# Designing a minibinder for a UspA domain protein

The target is a UspA domain-containing protein from Methanomassiliicoccales.

Target sequence: MSLYDSILIATDGSETSNLAVRNGLEIAKNNSSEVTVLYVFDTEYYAAATGSVPSAEAIKNLSNVVSKSAMDYVLREAAARGIEVNPKVIIGHPAETIIEESAKHSLVVCGSVGRTNVSRILLGSVAEKVARMAACPVLICRKMQ

Starting binder sequence: NEEDRRGAEALLDLYRGLSKAARKILEEFAEGDDEETEKKLEELIAAMKSNLEMMRQFLERRRARRAAQ

Here is the predicted structure of the unmutated complex.
Amino acid sequence: MSLYDSILIATDGSETSNLAVRNGLEIAKNNSSEVTVLYVFDTEYYAAATGSVPSAEAIKNLSNVVSKSAMDYVLREAAARGIEVNPKVIIGHPAETIIEESAKHSLVVCGSVGRTNVSRILLGSVAEKVARMAACPVLICRKMQ
Amino acid sequence: NEEDRRGAEALLDLYRGLSKAARKILEEFAEGDDEETEKKLEELIAAMKSNLEMMRQFLERRRARRAAQ
Repeated sequence: MSLYDSILIATDGSETSNLAVRNGLEIAKNNSSEVTVLYVFDTEYYAAATGSVPSAEAIKNLSNVVSKSAMDYVLREAAARGIEVNPKVIIGHPAETIIEESAKHSLVVCGSVGRTNVSRILLGSVAEKVARMAACPVLICRKMQ
Repeated sequence: NEEDRRGAEALLDLYRGLSKAARKILEEFAEGDDEETEKKLEELIAAMKSNLEMMRQFLERRRARRAAQ
């Protein structure tokens, strides 16, 4: 499998992940890659942060709407480039899910930080773990100074 | 308080996603009303209700914590 045969782009809808989307789609256009775009809905993040355990129905409602919102940007950017993408939504732990999915792909593209926009952190915990543990090469995209 | 800050950030994150979805769905209604767009609005309403319930529970938990101090 060549490096650009099957690209996995991880998005959480943040500005940093949108940069990863644009970079990943540009690579895919230039190499005629298959593209899967992964959104991971992290129920434990929201439960731990709010002290509230969402019902299964709430998880379904929230994940469907929020993931479609994040995917709308991706689909628009893909259409502008003439690229068809395979959207994928998984409920789970982001780093572990991306690592598991990486075994099916030749390249992972993700942002350097996620939804927790802490300006003093150059590399978020998800990106760090993915880079260390993924089954394929990882491109980490960060905003330039 | 760090716990309150993290909770507010998580709720804001959900709200940002819901807000983007709402704008797109309402723009689609403005362009033309069809059965698929109506279904999207119903899904949005259910998701917004879930987010409001999470906000309510966050506030209740914060109040309980402060009452115990």

All structures and binding effects here are computed predictions, not measurements.

Trial 1. Problem: How would binding shift if the starting binder took on D33G and S50D? Solution: It is predicted to strengthen. On the binder's second helix, Asp50 keeps serine's contacts with target Ala58 and Leu62 and adds a hydrogen bond to target Asn61. Binder position 33, in a loop, has no lasting target contact before or after. The new bond is a plausible cause, but the mutations arrive together and other contacts shift too. Both carry forward into the current lead.

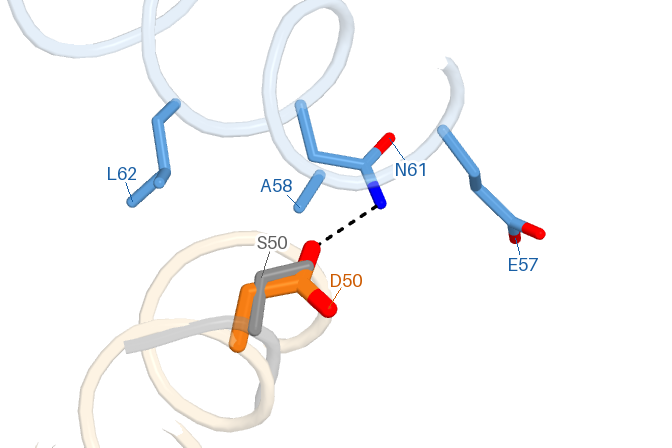
S50D beside target Glu57, Ala58, Asn61 and Leu62, with the old side chain in gray, the new one in orange and target residues in blue. In every panel, a dashed line is a polar contact in that particular model; the text goes by what most predictions agree on, which may be fewer bonds.

Trial 2. Problem: What happens to affinity when D50F and R61Y are introduced? Solution: Predicted affinity falls sharply, and the binder cannot be placed reliably. Phenylalanine cannot make binder Asp50's hydrogen bond to target Asn61 and may be too bulky there. Tyrosine replaces binder Arg61, which lay against target Thr50 and Gly51 and hydrogen-bonded to the Thr50 backbone. Either change could be responsible, and neither is kept.

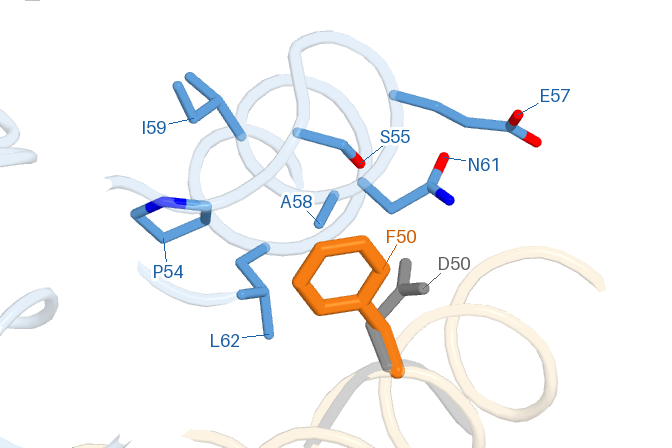
D50F laid onto the earlier design's pose, near target Pro54, Glu57, Ala58, Asn61 and Leu62.

Trial 3. Problem: Does binding rise after K20R? Solution: No, it is predicted to stay flat. Lys20, on the binder's first helix, only grazes target Gly13 and Ser69, and arginine does the same. Exchanging one long, positive side chain for another seems to matter little at such a loose contact. The current lead keeps lysine.

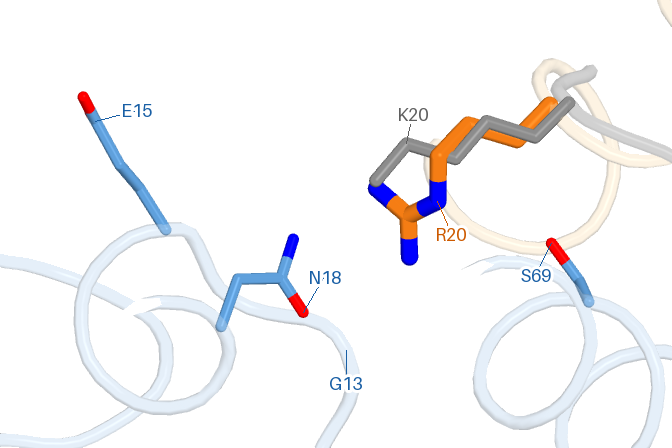
K20R near target Gly13, Glu15, Asn18 and Ser69.

Trial 4. Problem: What effect does A46E have on affinity? Solution: None is discernible in the prediction. Ala46, on the binder's second helix, makes only faint contact with target Asn61. Glutamate could in principle accept a hydrogen bond from that asparagine, but its contact is just as faint. Alanine stays.

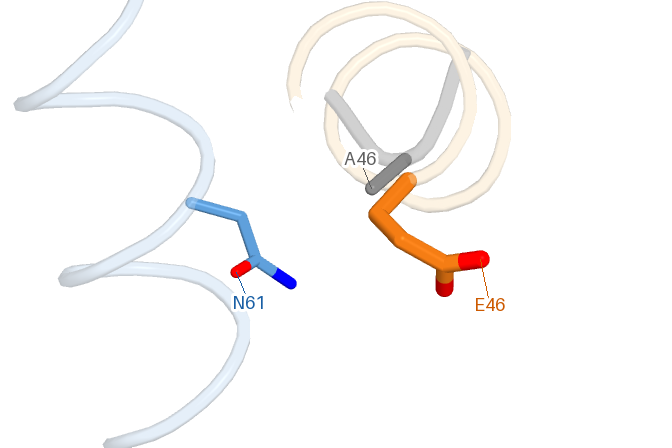
A46E next to target Asn61.

Trial 5. Problem: Is the N51F variant a stronger or weaker binder than the current lead? Solution: Stronger, by prediction. The contacts do not explain why: on the binder's second helix, both Asn51 and Phe51 merely brush target Leu62, and binder Arg61 loses its hydrogen bond to the target Thr50 backbone. A hydrophobic ring may suit the neighborhood of a leucine, or help the binder's own helices settle together. N51F joins the current lead.

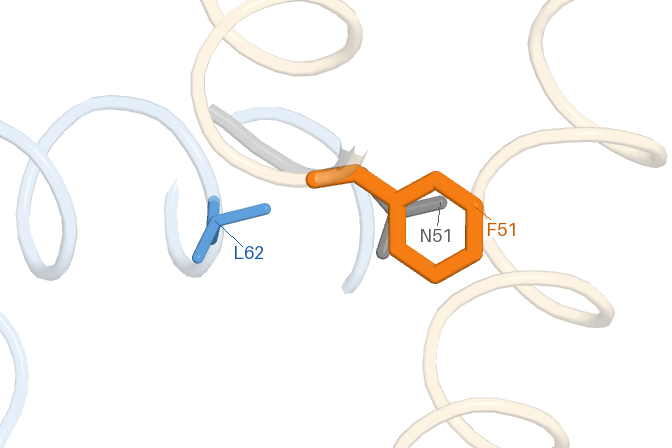
N51F next to target Leu62.

Trial 6. Problem: What does F51Y do to binding? Solution: Nothing notable; predicted binding holds steady. Tyrosine keeps the aromatic ring at binder position 51 and the same marginal contact with target Leu62, while its hydroxyl finds no partner on the target. Either ring appears acceptable, and the current lead retains phenylalanine.

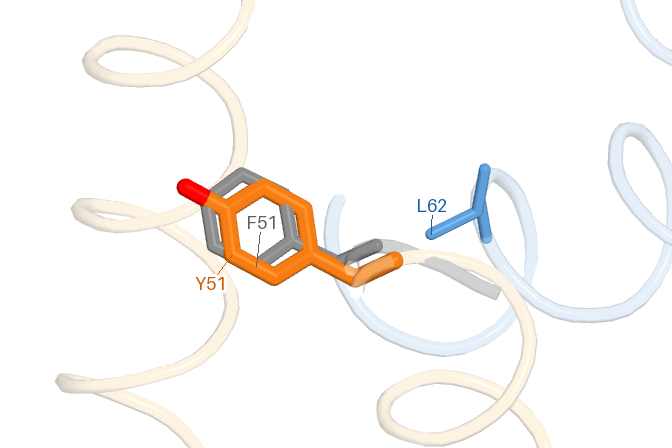
F51Y alongside target Leu62.

Trial 7. Problem: How would binding shift with A47E and F58M? Solution: It is expected to weaken greatly, and no dependable bound structure emerges. Both sites are on the binder's second helix, where Ala47 nestles against target Asn61, Leu62 and Val65, and Phe58 rests on target Ala49. A long, charged glutamate seems a poor fit for alanine's largely hydrophobic niche, although the loss of the ring may also contribute. Both mutations are dropped.

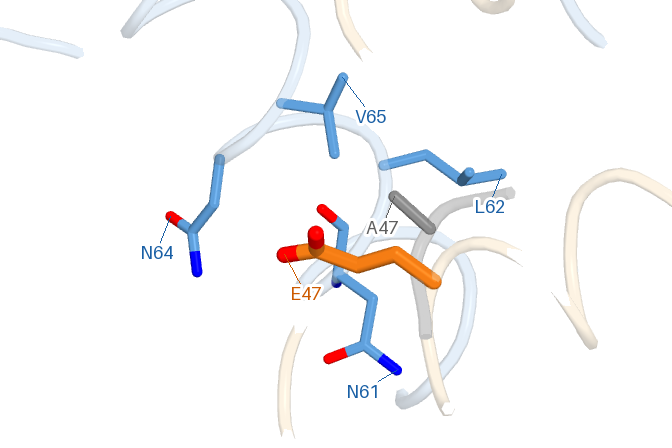
A47E among target Asn61, Leu62, Asn64 and Val65.

Trial 8. Problem: What happens to affinity when G7A and A47V are introduced? Solution: Computed affinity drops steeply. On the binder's first helix, Gly7 skims target Ala48 and Ala49, while Ala7 skims Ala49 and Thr50. Binder Val47 retains alanine's neighbors, target Asn61, Leu62 and Val65. Elsewhere, binder Leu14, Leu18 and Lys24 lose touch with target Leu62, Val66 and Asp72, respectively. Added bulk may be nudging the first helix away, but this pair cannot show which mutation matters. Neither is adopted.

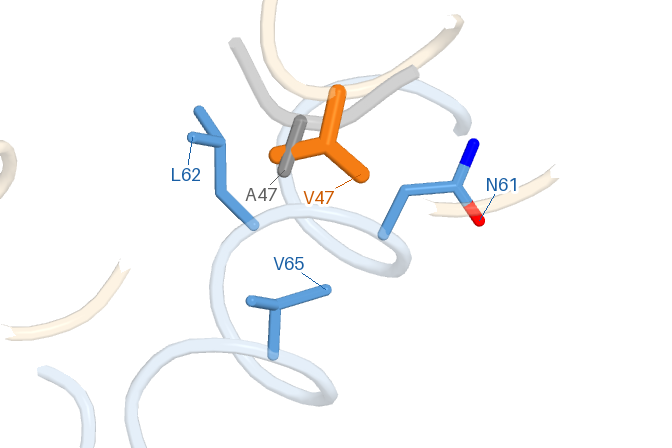
A47V, from the pairing with G7A, facing target Asn61, Leu62 and Val65.

Trial 9. Problem: Does binding rise after A47V alone? Solution: No, it is predicted to fall a long way, so valine is enough to cause a large loss. It still meets target Asn61, Leu62 and Val65, but binder Leu14 again parts from Leu62. Binder Glu43 loses its hydrogen bond to target Asn64 and its salt bridge to target Lys68, which now lies near the like charge of binder Lys24. The branched side chain probably acts as a wedge where only a methyl group fits comfortably. Ala47 stays.

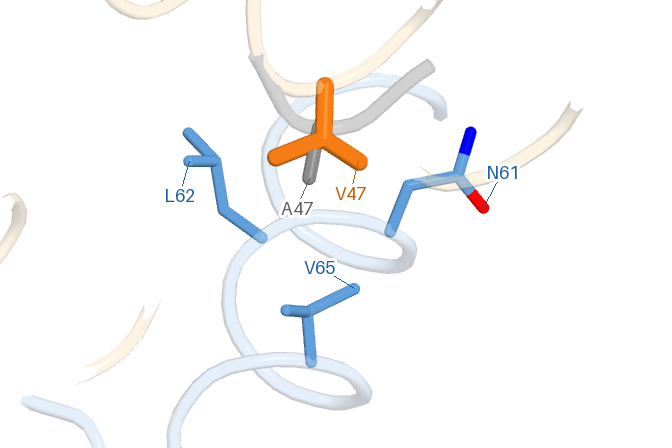
A47V alone, facing target Asn61, Leu62 and Val65.

Trial 10. Problem: What effect does R6K have on affinity? Solution: The prediction shows no appreciable change. Arg6, early in the binder's first helix, has a glancing contact with target Ala48, and the shorter lysine has no persistent contact at all. That touch apparently contributes little. The current lead is unchanged.

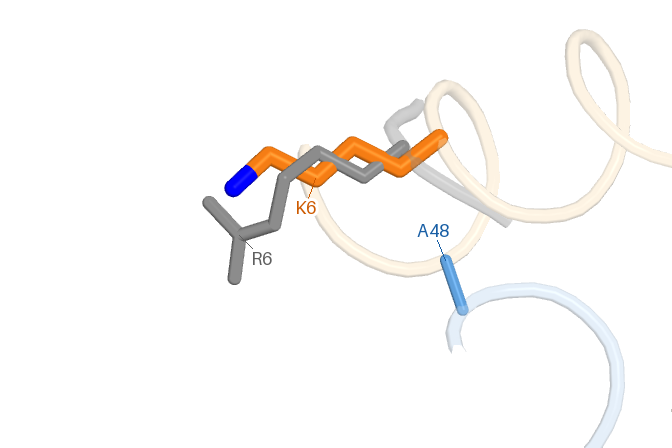
R6K near target Ala48.

Trial 11. Problem: Is the variant with L11K and E43L stronger or weaker than the current lead? Solution: It is predicted to be far weaker, with no trustworthy placement on the target. Lysine puts a charge where Leu11, on the binder's first helix, made a hydrophobic contact with target Ala49. On the second helix, leucine can reproduce neither Glu43's hydrogen bond to target Asn64 nor its salt bridge to target Lys68. Both swaps look mismatched, their effects cannot be separated, and both are discarded.

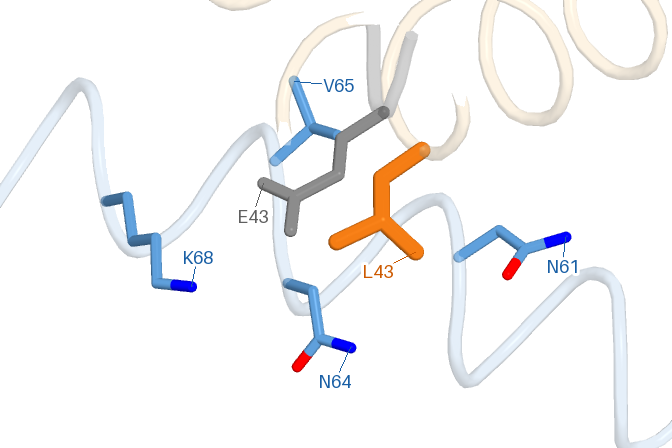
E43L near target Asn61, Asn64, Val65 and Lys68.

Trial 12. Problem: What does L14N do to binding? Solution: It severely weakens predicted binding and leaves the binder's position uncertain. Leu14, on the binder's first helix, sits in a hydrophobic cluster with target Phe41, Tyr46 and Leu62. Asparagine is roughly similar in shape but polar, and burying its amide there would probably cost hydrogen bonds to water with little in return. This single mutation points to Leu14 as an anchor, and leucine remains.

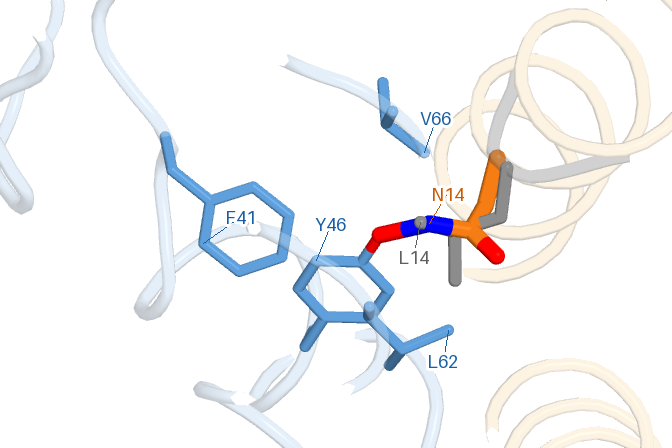
L14N among target Phe41, Tyr46, Leu62 and Val66.

Trial 13. Problem: How would binding shift if the binder took on K20I? Solution: It would probably not shift, according to the prediction. In the current lead, binder Lys20 hydrogen-bonds to the backbone of target Gly13. Isoleucine gives up that bond and leans against target Ser69. With arginine also tolerated, this position seems to depend on neither charge nor one particular contact. Lysine is retained.

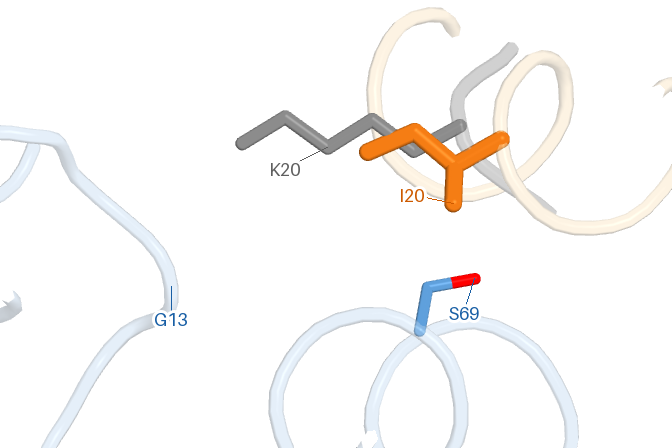
K20I near target Gly13 and Ser69.

Trial 14. Problem: What happens to affinity when E9L and R16K are introduced? Solution: Modelled affinity holds steady. Both sites are on the binder's first helix. Leu9, like the glutamate before it, scarcely reaches target Tyr45 and Thr116, and Lys16 loses arginine's slight contact with target Arg115. These positions are probably too peripheral for the swaps to register. Neither carries forward.

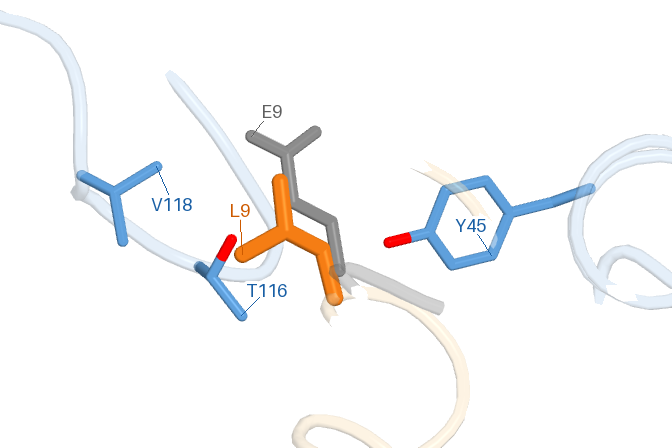
E9L near target Tyr45, Thr116 and Val118.

Trial 15. Problem: Does binding rise after G7T and A46Y? Solution: No, a large fall is predicted. Where binder Gly7 made only light contact, Thr7 presses against target Ala49 and Thr50 and hydrogen-bonds to the Ala49 backbone. Binder Tyr46, like alanine, hardly meets target Asn61. Binder Arg61 regains its bond to the target Thr50 backbone, but binder Leu14 separates from target Leu62. Threonine may prop the first helix away, though tyrosine cannot be cleared. Despite the added hydrogen bonds, both mutations are set aside.

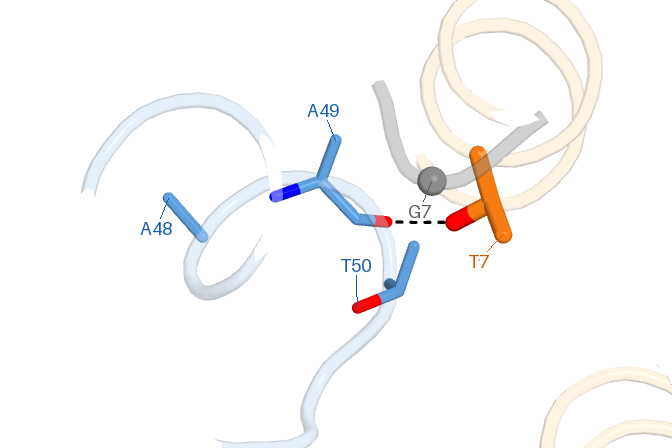
G7T beside target Ala48, Ala49 and Thr50.

Trial 16. Problem: What effect does F58H have on affinity? Solution: There is no discernible predicted effect. Histidine at binder position 58 keeps phenylalanine's contact with target Ala49 and adds a hydrogen bond to its backbone. The bond may simply offset the cost of taking a more polar ring out of water. Phe58 stays.

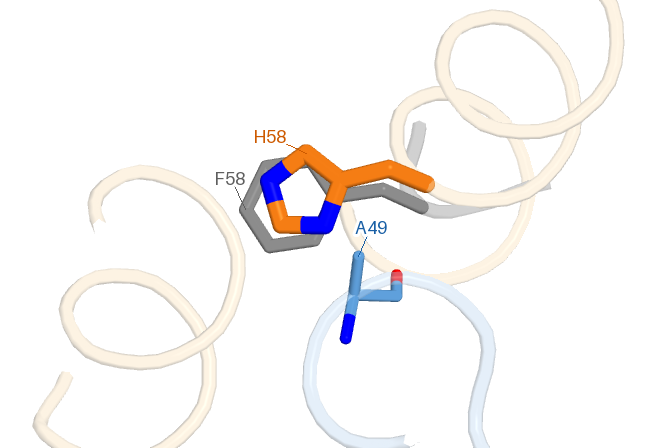
F58H against target Ala49.

Trial 17. Problem: Is the variant with E43D and R61L stronger or weaker than the current lead? Solution: Neither; it is predicted to be about on par. Binder Asp43 preserves the hydrogen bond to target Asn64 but, being shorter, loses the salt bridge to target Lys68. Binder Leu61 keeps arginine's contact with target Thr50 and gives up Gly51. Unless the changes offset each other, neither lost contact seems essential. The current lead stands.

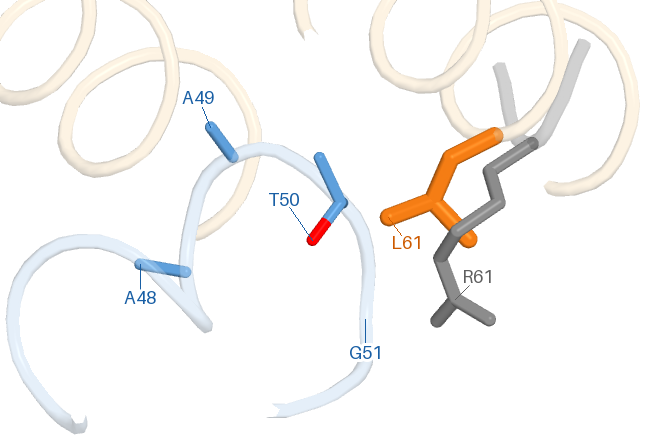
R61L near target Ala48, Ala49, Thr50 and Gly51.

The best design overall comes from trial 5 and carries D33G, S50D and N51F. It is predicted to bind far better than the starting design, through a confidently modelled interface.

Final binder sequence: NEEDRRGAEALLDLYRGLSKAARKILEEFAEGGDEETEKKLEELIAAMKDFLEMMRQFLERRRARRAAQ

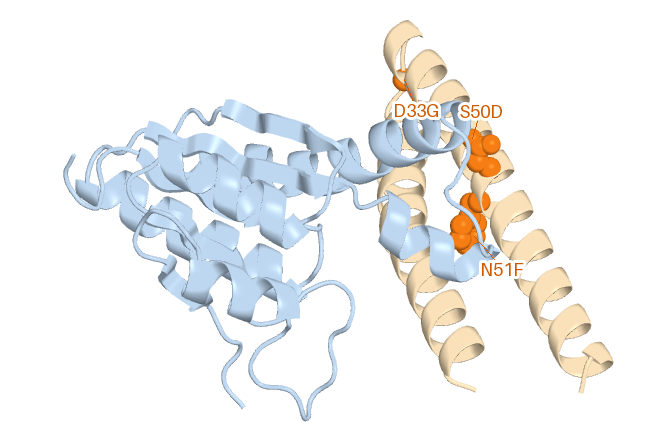
The whole final complex, with the target in pale blue, the binder in pale orange and the side chains that differ from the start as orange spheres.

For this target, the predictions favor a close-fitting hydrophobic center with polar partners around it. The clearest requirements are a hydrophobic leucine at binder position 14, facing target Phe41, Tyr46 and Leu62, and a small alanine at binder position 47, against target Asn61, Leu62 and Val65. Binder Ala10, Leu11, Leu18 and Met54 extend that nonpolar surface, though none is tested alone.

The predictions also favor an aromatic ring at binder position 51 and a ring at 58. Among the binder's polar residues, they support an aspartate at 50 for target Asn61 and an acidic residue at 43 for target Asn64, although that evidence comes from paired mutations. Binder Asp13, never varied, bonds with target Tyr46 and Arg115. Binder positions 6, 9, 16 and 20 tolerate the swaps tried without gaining from them.

Above all, the predictions argue against polarity at binder position 14 and extra bulk at 47. They also suggest caution with anything larger than glycine at 7, charge at 11, a hydrophobic residue at 43 or a large ring at 50, each seen only in pairs. Variants that separate binder Leu14 from target Leu62 consistently fare badly in the predictions, even when they gain hydrogen bonds elsewhere.